# Substitutions in a nanobody directed at an actinomycete HIT domain

The target was a HIT domain-containing protein from Actinomycetes.

Target sequence: MNPGHLLVIPRAHVADVGTDPVVSAAAMTRAAELAADLPAANVITSKGSAATQTVFHLHIHVVPRADGDGLPLPWTPQHNARTRTPMGDQQ

Starting nanobody, numbered sequentially: QVQLQESGGGLVQAGGSLRLSCAASGRTSDIYAMGWFRQAPGKEREFVATINWDDGSTYYTDSVKGRFTISRDNAKNTVYLQMNSLKPDDTAVYYCAADTIITIGAPPGRYYDYWGQGTQVTVSS

Here is the predicted structure of the unmutated complex.
Amino acid sequence: MNPGHLLVIPRAHVADVGTDPVVSAAAMTRAAELAADLPAANVITSKGSAATQTVFHLHIHVVPRADGDGLPLPWTPQHNARTRTPMGDQQ
Amino acid sequence: QVQLQESGGGLVQAGGSLRLSCAASGRTSDIYAMGWFRQAPGKEREFVATINWDDGSTYYTDSVKGRFTISRDNAKNTVYLQMNSLKPDDTAVYYCAADTIITIGAPPGRYYDYWGQGTQVTVSS
């Protein structure tokens, strides 16, 4: 899915976004500059294996988006027949 | 946090030479690359040269190739720009820049997160 997917990685070794806020702020500023050139994007970082982190060095993903590209997010409808959450009712 | 201080600017006649210095302080172990940019009056800031802090590889804009040399002294956290055969068109404020963030999937040398205040270089005819 990755034409235009960008990775933002500080040279400083920090395990995740929570480890050193100064380093994380610098990396997020770069992510914001990259995202400014995109008409739509998600900016995503994961901390811990439960959040699917597999490399314990901070990565910030800048993921370009297009209509219908199918990336599931916490607030999007999910294809899951066992558990249906009525997302449109949330306030 | 990285702080950058340029020095070495001044007035020089065409054909002359100057050496610019940029000393980095603060979290200097975070630096991935350092570079030089310049901005002439009424023009956009333009890339001049960059050096990778780990492997020492260098890149130059075409208009300065063969005349300018970027170098580093890692023990002093300093980058230099040796400018030879200077032309009036080289007149500009020269800015040092540092990059602490690796960006994969974008062209290298495009993004720098720390900037110096600039040093004026004036080349008289």

All structures and effects reported here were computed rather than measured, each effect resting on a score for the predicted interface.

## CDR3 and its neighbors

The first variant combined G105A and Y111P in CDR3 and was computed to be highly unfavorable. In the starting design, Gly105 grazed target His5 and Leu6, while Tyr111 lay against Arg30 and Leu34 of the target helix. The variant could not be placed reliably on the target. Both substitutions restrict the backbone and proline also removes the aromatic ring, so either could have been responsible.

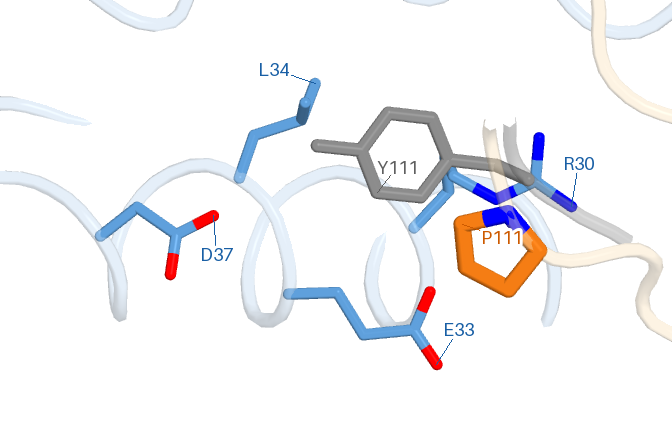
Y111P near target Arg30, Glu33, Leu34 and Asp37, with the old side chain gray, the new one orange and target residues blue. In every panel, a dashed line is a polar contact in that particular model; the text follows the consensus of the predictions, so the two can differ.

Y32S in CDR1, together with A106V in CDR3, was superior by the score and gave the new parent, the design on which subsequent variants were built. Ser32 rested against target Arg11, as the tyrosine had. Val106 kept a light touch on target Leu6 and also reached Leu34. A larger nonpolar group may suit these leucines, but the two contributions were not separated.

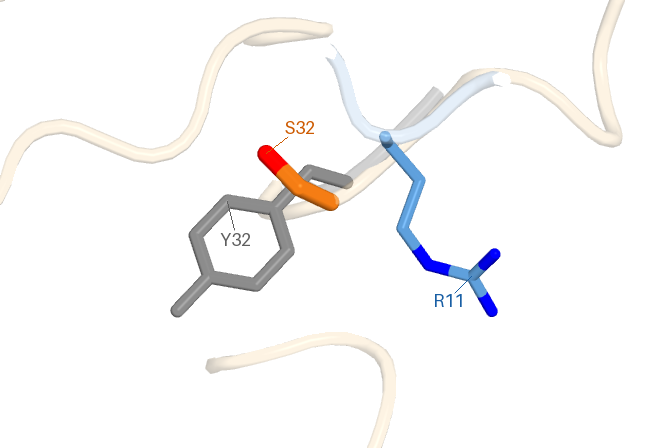
Y32S beside target Arg11.

The CDR3 pair T100Y and I104W was strongly disfavored by the calculation. Both positions kept their backbone hydrogen bonds, to target Arg11 and Leu7 respectively, but tryptophan lost the side-chain packing of Ile104 on Leu7. New contacts elsewhere, including a salt bridge from binder Asp113 to target Arg30, did not compensate. Threonine and isoleucine are β-branched and favor an extended backbone, which may suit pairing with the target strand better than bulky rings.

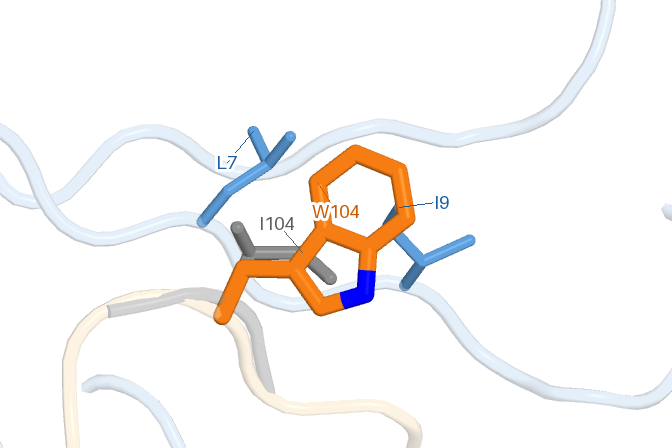
I104W with target Leu7 and Ile9.

R27K in CDR1 with I102P in CDR3 was predicted to be severely damaging. Lys27 lost the arginine's faint contact with target Asp20 and Val23. Pro102 retained a backbone hydrogen bond and packing with target Ile9 and exchanged contact with Arg11 for Pro10, while binder Thr103 lost its hydrogen bond to target Arg30. Proline lacks an amide hydrogen and fits poorly within a paired strand, making it the likelier cause.

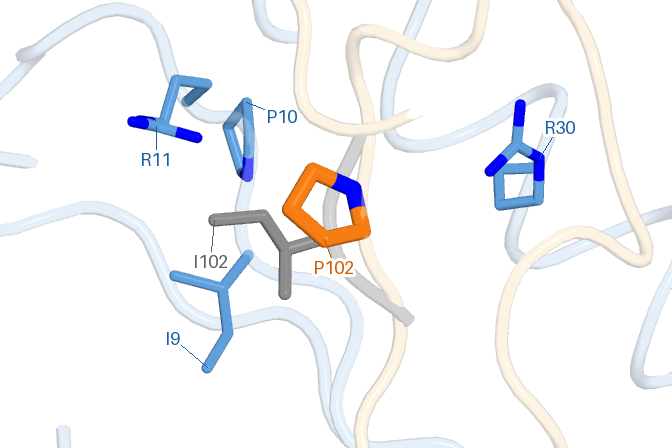
I102P among target Ile9, Pro10, Arg11 and Arg30.

A variant carrying T103W and Y111H, both in CDR3, was far inferior by the score. Trp103 packed against target Val8, Arg30 and Leu34 but lacked the threonine's hydrogen bond to Arg30. His111 retained only Leu34 of the tyrosine's contacts with Arg30, Glu33 and Leu34. Binder Asp99 and Ile101 also lost their polar bonds to Arg30, suggesting that added hydrophobic contact could not replace the network around this arginine.

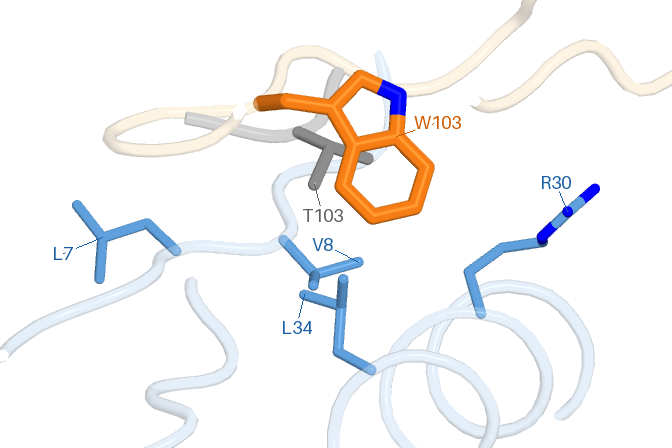
T103W with target Leu7, Val8, Arg30 and Leu34.

## The rim of the interface

The single CDR3 substitution R110W was computed to be unfavorable. Arg110 had formed a salt bridge with target Asp37, whereas tryptophan made no persistent contact. Loss of the positive charge near this carboxylate was the probable cost.

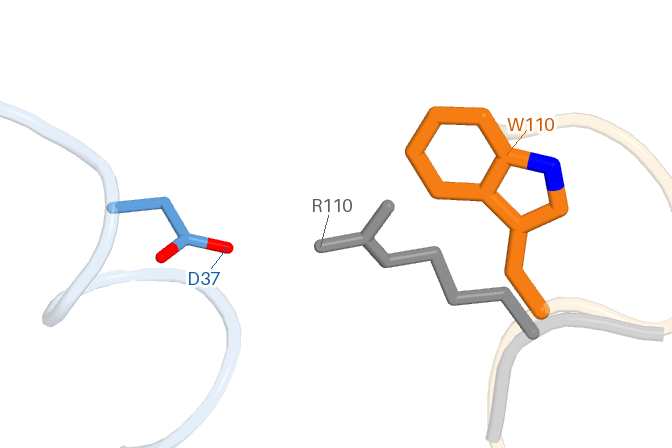
R110W near target Asp37.

R27M in CDR1 was predicted to be advantageous and was carried forward. The arginine had only brushed target Asp20 and Val23, and methionine had no lasting contact at all. Binder Ile102 also ceased to pack against target Arg11, so the contacts did not explain the gain.

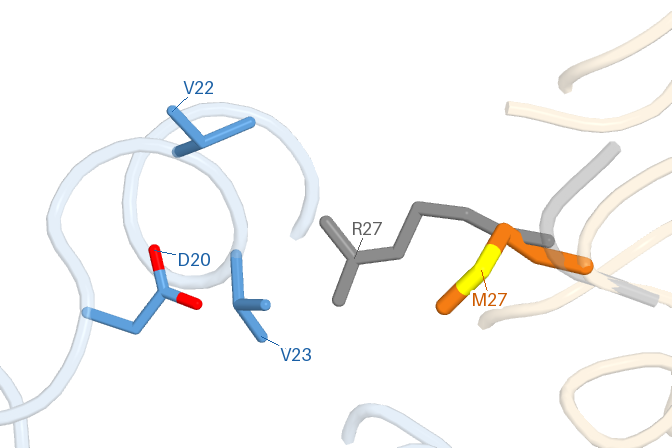
R27M with target Asp20, Val22 and Val23.

Combining I102V and Y111L in CDR3 was heavily disfavored by the calculation. Val102 preserved the backbone bond to target Ile9 but, being one carbon shorter, no longer packed against it. Leu111 still met target Arg30 and Leu34, though without the tyrosine's broad ring. Either reduction in size may have loosened the fit.

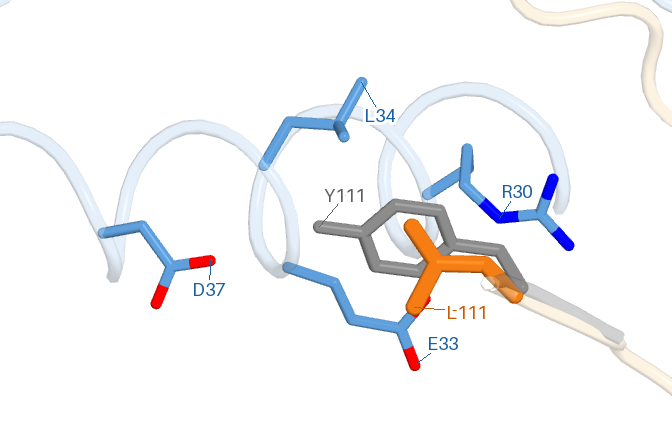
Y111L beside target Arg30, Glu33, Leu34 and Asp37.

With W53Q in CDR2 and D113N in CDR3, the design was superior by the score and became the parent. Neither residue at position 53 engaged the target consistently, and Asn113 skimmed target Arg30 just as aspartate had. Binder Ile102 regained its packing on target Arg11. The benefit may therefore have been indirect, and it could not be assigned to either substitution.

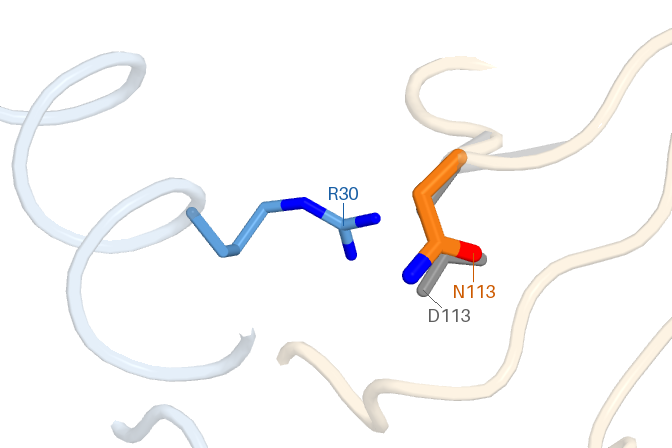
D113N near target Arg30.

## The helix face and adjoining loops

V106I in CDR3 was predicted to be tolerated, with essentially no change, and was not retained. Isoleucine packed against target Leu34, where valine had only grazed Leu6 and Leu34, and binder Tyr111 gained contact with target Glu33. Extra nonpolar bulk here apparently added little.

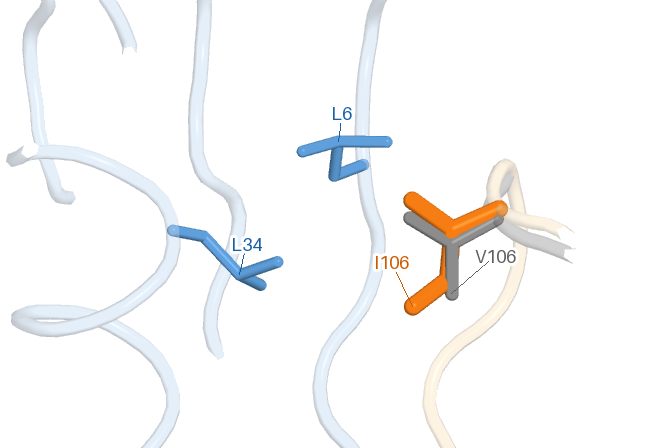
V106I with target Leu6 and Leu34.

T103V, also in CDR3, was inferior by the score. Valine packed against target Arg30 and Leu34 but could not reproduce the threonine's hydrogen bond to Arg30. Binder Ile101 lost its backbone bond to the same arginine, and Ile102 its packing on target Ile9. Because valine closely matches threonine in shape, this variant pointed to the hydroxyl as the important feature, consistent with the earlier tryptophan variant.

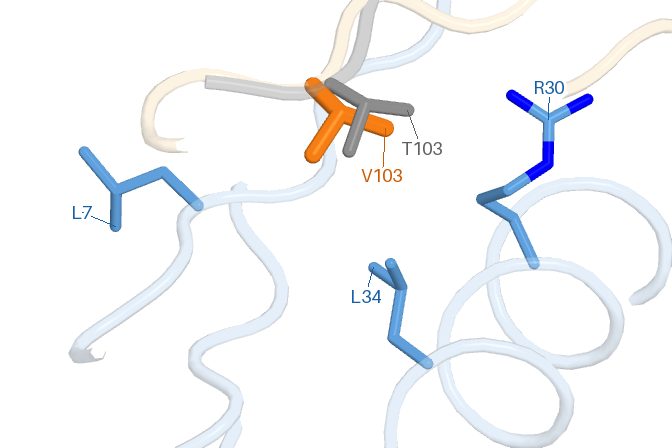
T103V with target Leu7, Arg30 and Leu34.

The CDR1 substitution S29W was computed to be neutral, and the parent was kept. Serine and tryptophan both made only glancing contact with target Arg11, suggesting that the ring found no surface to cover.

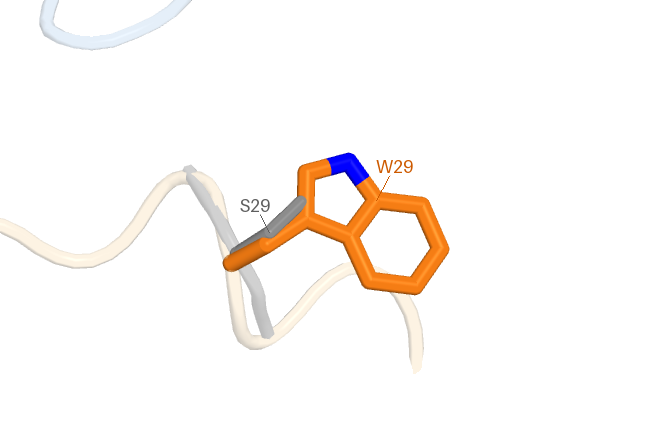
S29W, with no target residue close enough to be drawn.

Together, D99S and G105S in CDR3 were predicted to be very damaging. In the parent, Asp99 formed a salt bridge with target Arg30 and Gly105 lightly touched target Leu6. No dependable binding geometry emerged for the variant. Loss of the charge could account for this, as could a need for glycine's flexibility, since the G105A variant had behaved similarly.

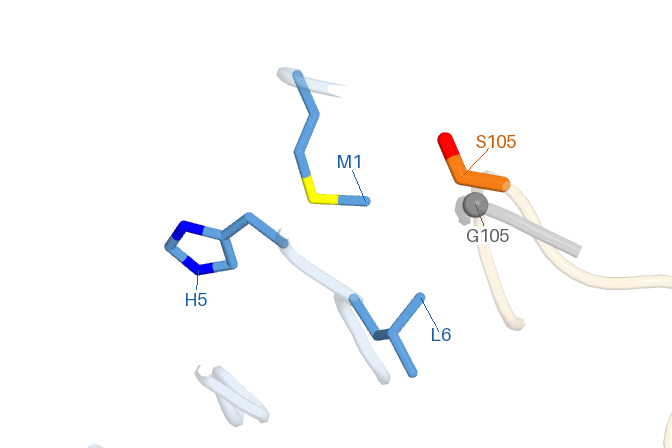
G105S near target Met1, His5 and Leu6.

## Arg11 and the paired strand

I31Y and S32R in CDR1 were computed to be highly unfavorable. Position 31 remained in marginal contact with target Arg11, while Arg32 only brushed the residue against which serine had packed. Repulsion between the arginines was a plausible cause, although the tyrosine may have contributed.

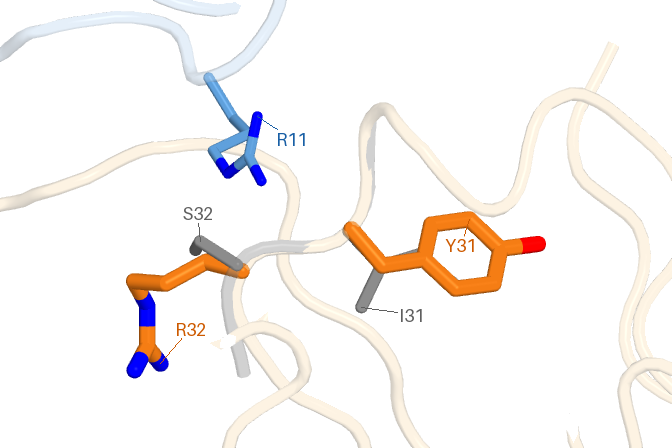
S32R and I31Y beside target Arg11.

A variant uniting the CDR3 substitutions I102P and Y111L was far inferior by the score. Ile102 had hydrogen-bonded to the backbone of target Ile9 and packed on Ile9 and Arg11, while Tyr111 covered target Arg30 and Leu34. The variant's position on the target was uncertain, perhaps because the strand and helix contacts were disturbed at once.

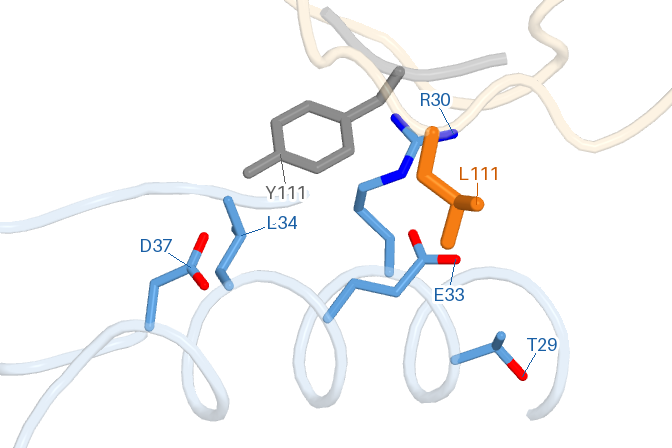
Y111L near target Thr29, Arg30, Glu33, Leu34 and Asp37, with the variant laid onto the parent's pose.

D54G in CDR2 with R110K in CDR3 was predicted to be tolerated, bringing no clear gain, and the parent stood. Glycine gave up the aspartate's salt bridge and packing with target Arg11. Lys110 formed a salt bridge with target Asp37, which Arg110 only just reached in this parent. Either the Asp54 bridge was dispensable or the two changes offset each other.

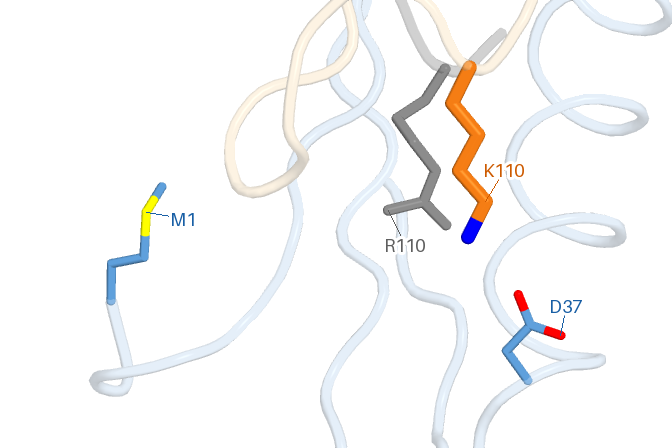
R110K with target Met1 and Asp37.

The CDR1 pair S29R and I31R was strongly disfavored by the calculation. Both original residues had only brushed target Arg11. Arg29 lost that contact, while Arg31 gained packing and a backbone hydrogen bond there. However, binder Asp30 and Ser32 lost their packing on target Ala12 and Arg11, respectively. Added positive charge again appeared ill suited to this region.

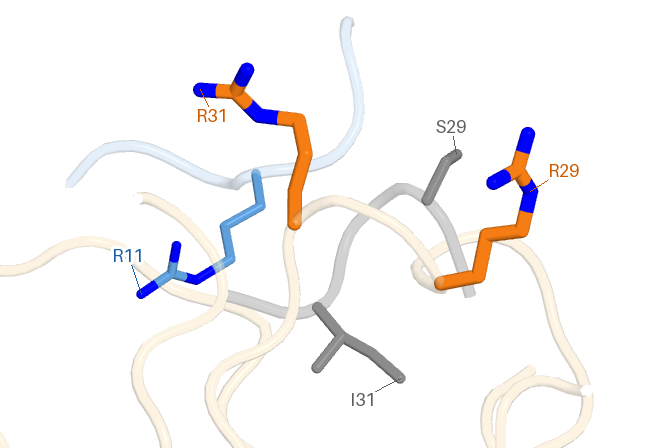
I31R and S29R near target Arg11, with the old binder laid onto the new pose.

I102Y and I104G in CDR3 were predicted to be severely damaging. The backbone bonds to target Ile9 and Leu7 survived, but Tyr102 kept only the Ile9 packing, losing Arg11, and Gly104 had no side chain to cover Leu7. Binder Ser32 also lost its packing on Arg11. Backbone pairing alone therefore seemed insufficient.

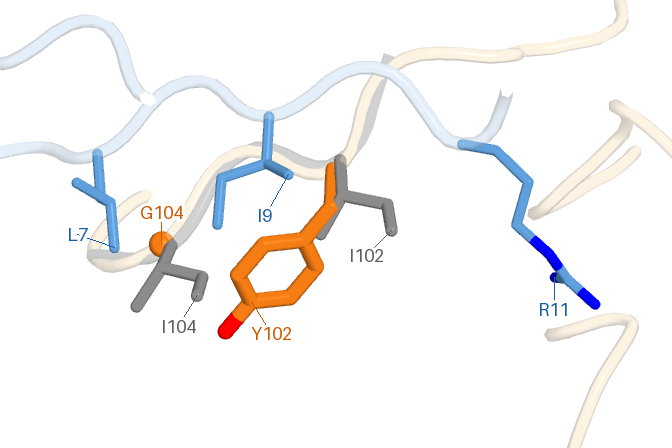
I102Y and I104G with target Leu7, Ile9 and Arg11.

## The interface as a whole

The best design carried R27M, Y32S, W53Q, A106V and D113N. It was far superior to the starting nanobody by the score, and its interface was predicted with confidence.

Final sequence: QVQLQESGGGLVQAGGSLRLSCAASGMTSDISAMGWFRQAPGKEREFVATINQDDGSTYYTDSVKGRFTISRDNAKNTVYLQMNSLKPDDTAVYYCAADTIITIGVPPGRYYNYWGQGTQVTVSS

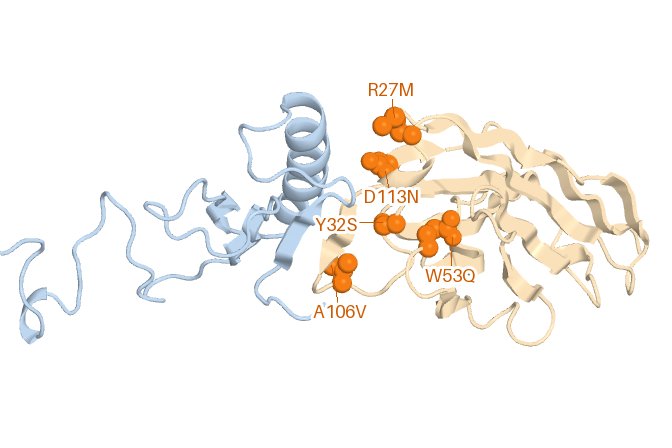
The final complex, with the target pale blue, the binder pale orange and side chains that differ from the start shown as orange spheres.

The predictions favored an extended CDR3 whose Thr100, Ile102 and Ile104 paired through the backbone with target Arg11, Ile9 and Leu7, with both isoleucines adding nonpolar packing. Binder Ile101, never substituted, lay against target Pro10, Ala26, Ala27 and Arg30. On the helix, target Arg30 was best served by a hydroxyl at binder position 103 and apparently by a carboxylate at 99 and a tyrosine at 111, which also covered Leu34. Positive charge at binder position 110 suited target Asp37.

The calculations argued against proline, glycine or large rings in the paired strand, replacement of binder Gly105, and added arginines in CDR1 near target Arg11. These cautions, like the preferences at 99 and 111, rested on double substitutions and remained provisional for individual residues. The predicted gains all came from peripheral substitutions that left the CDR3 core in place.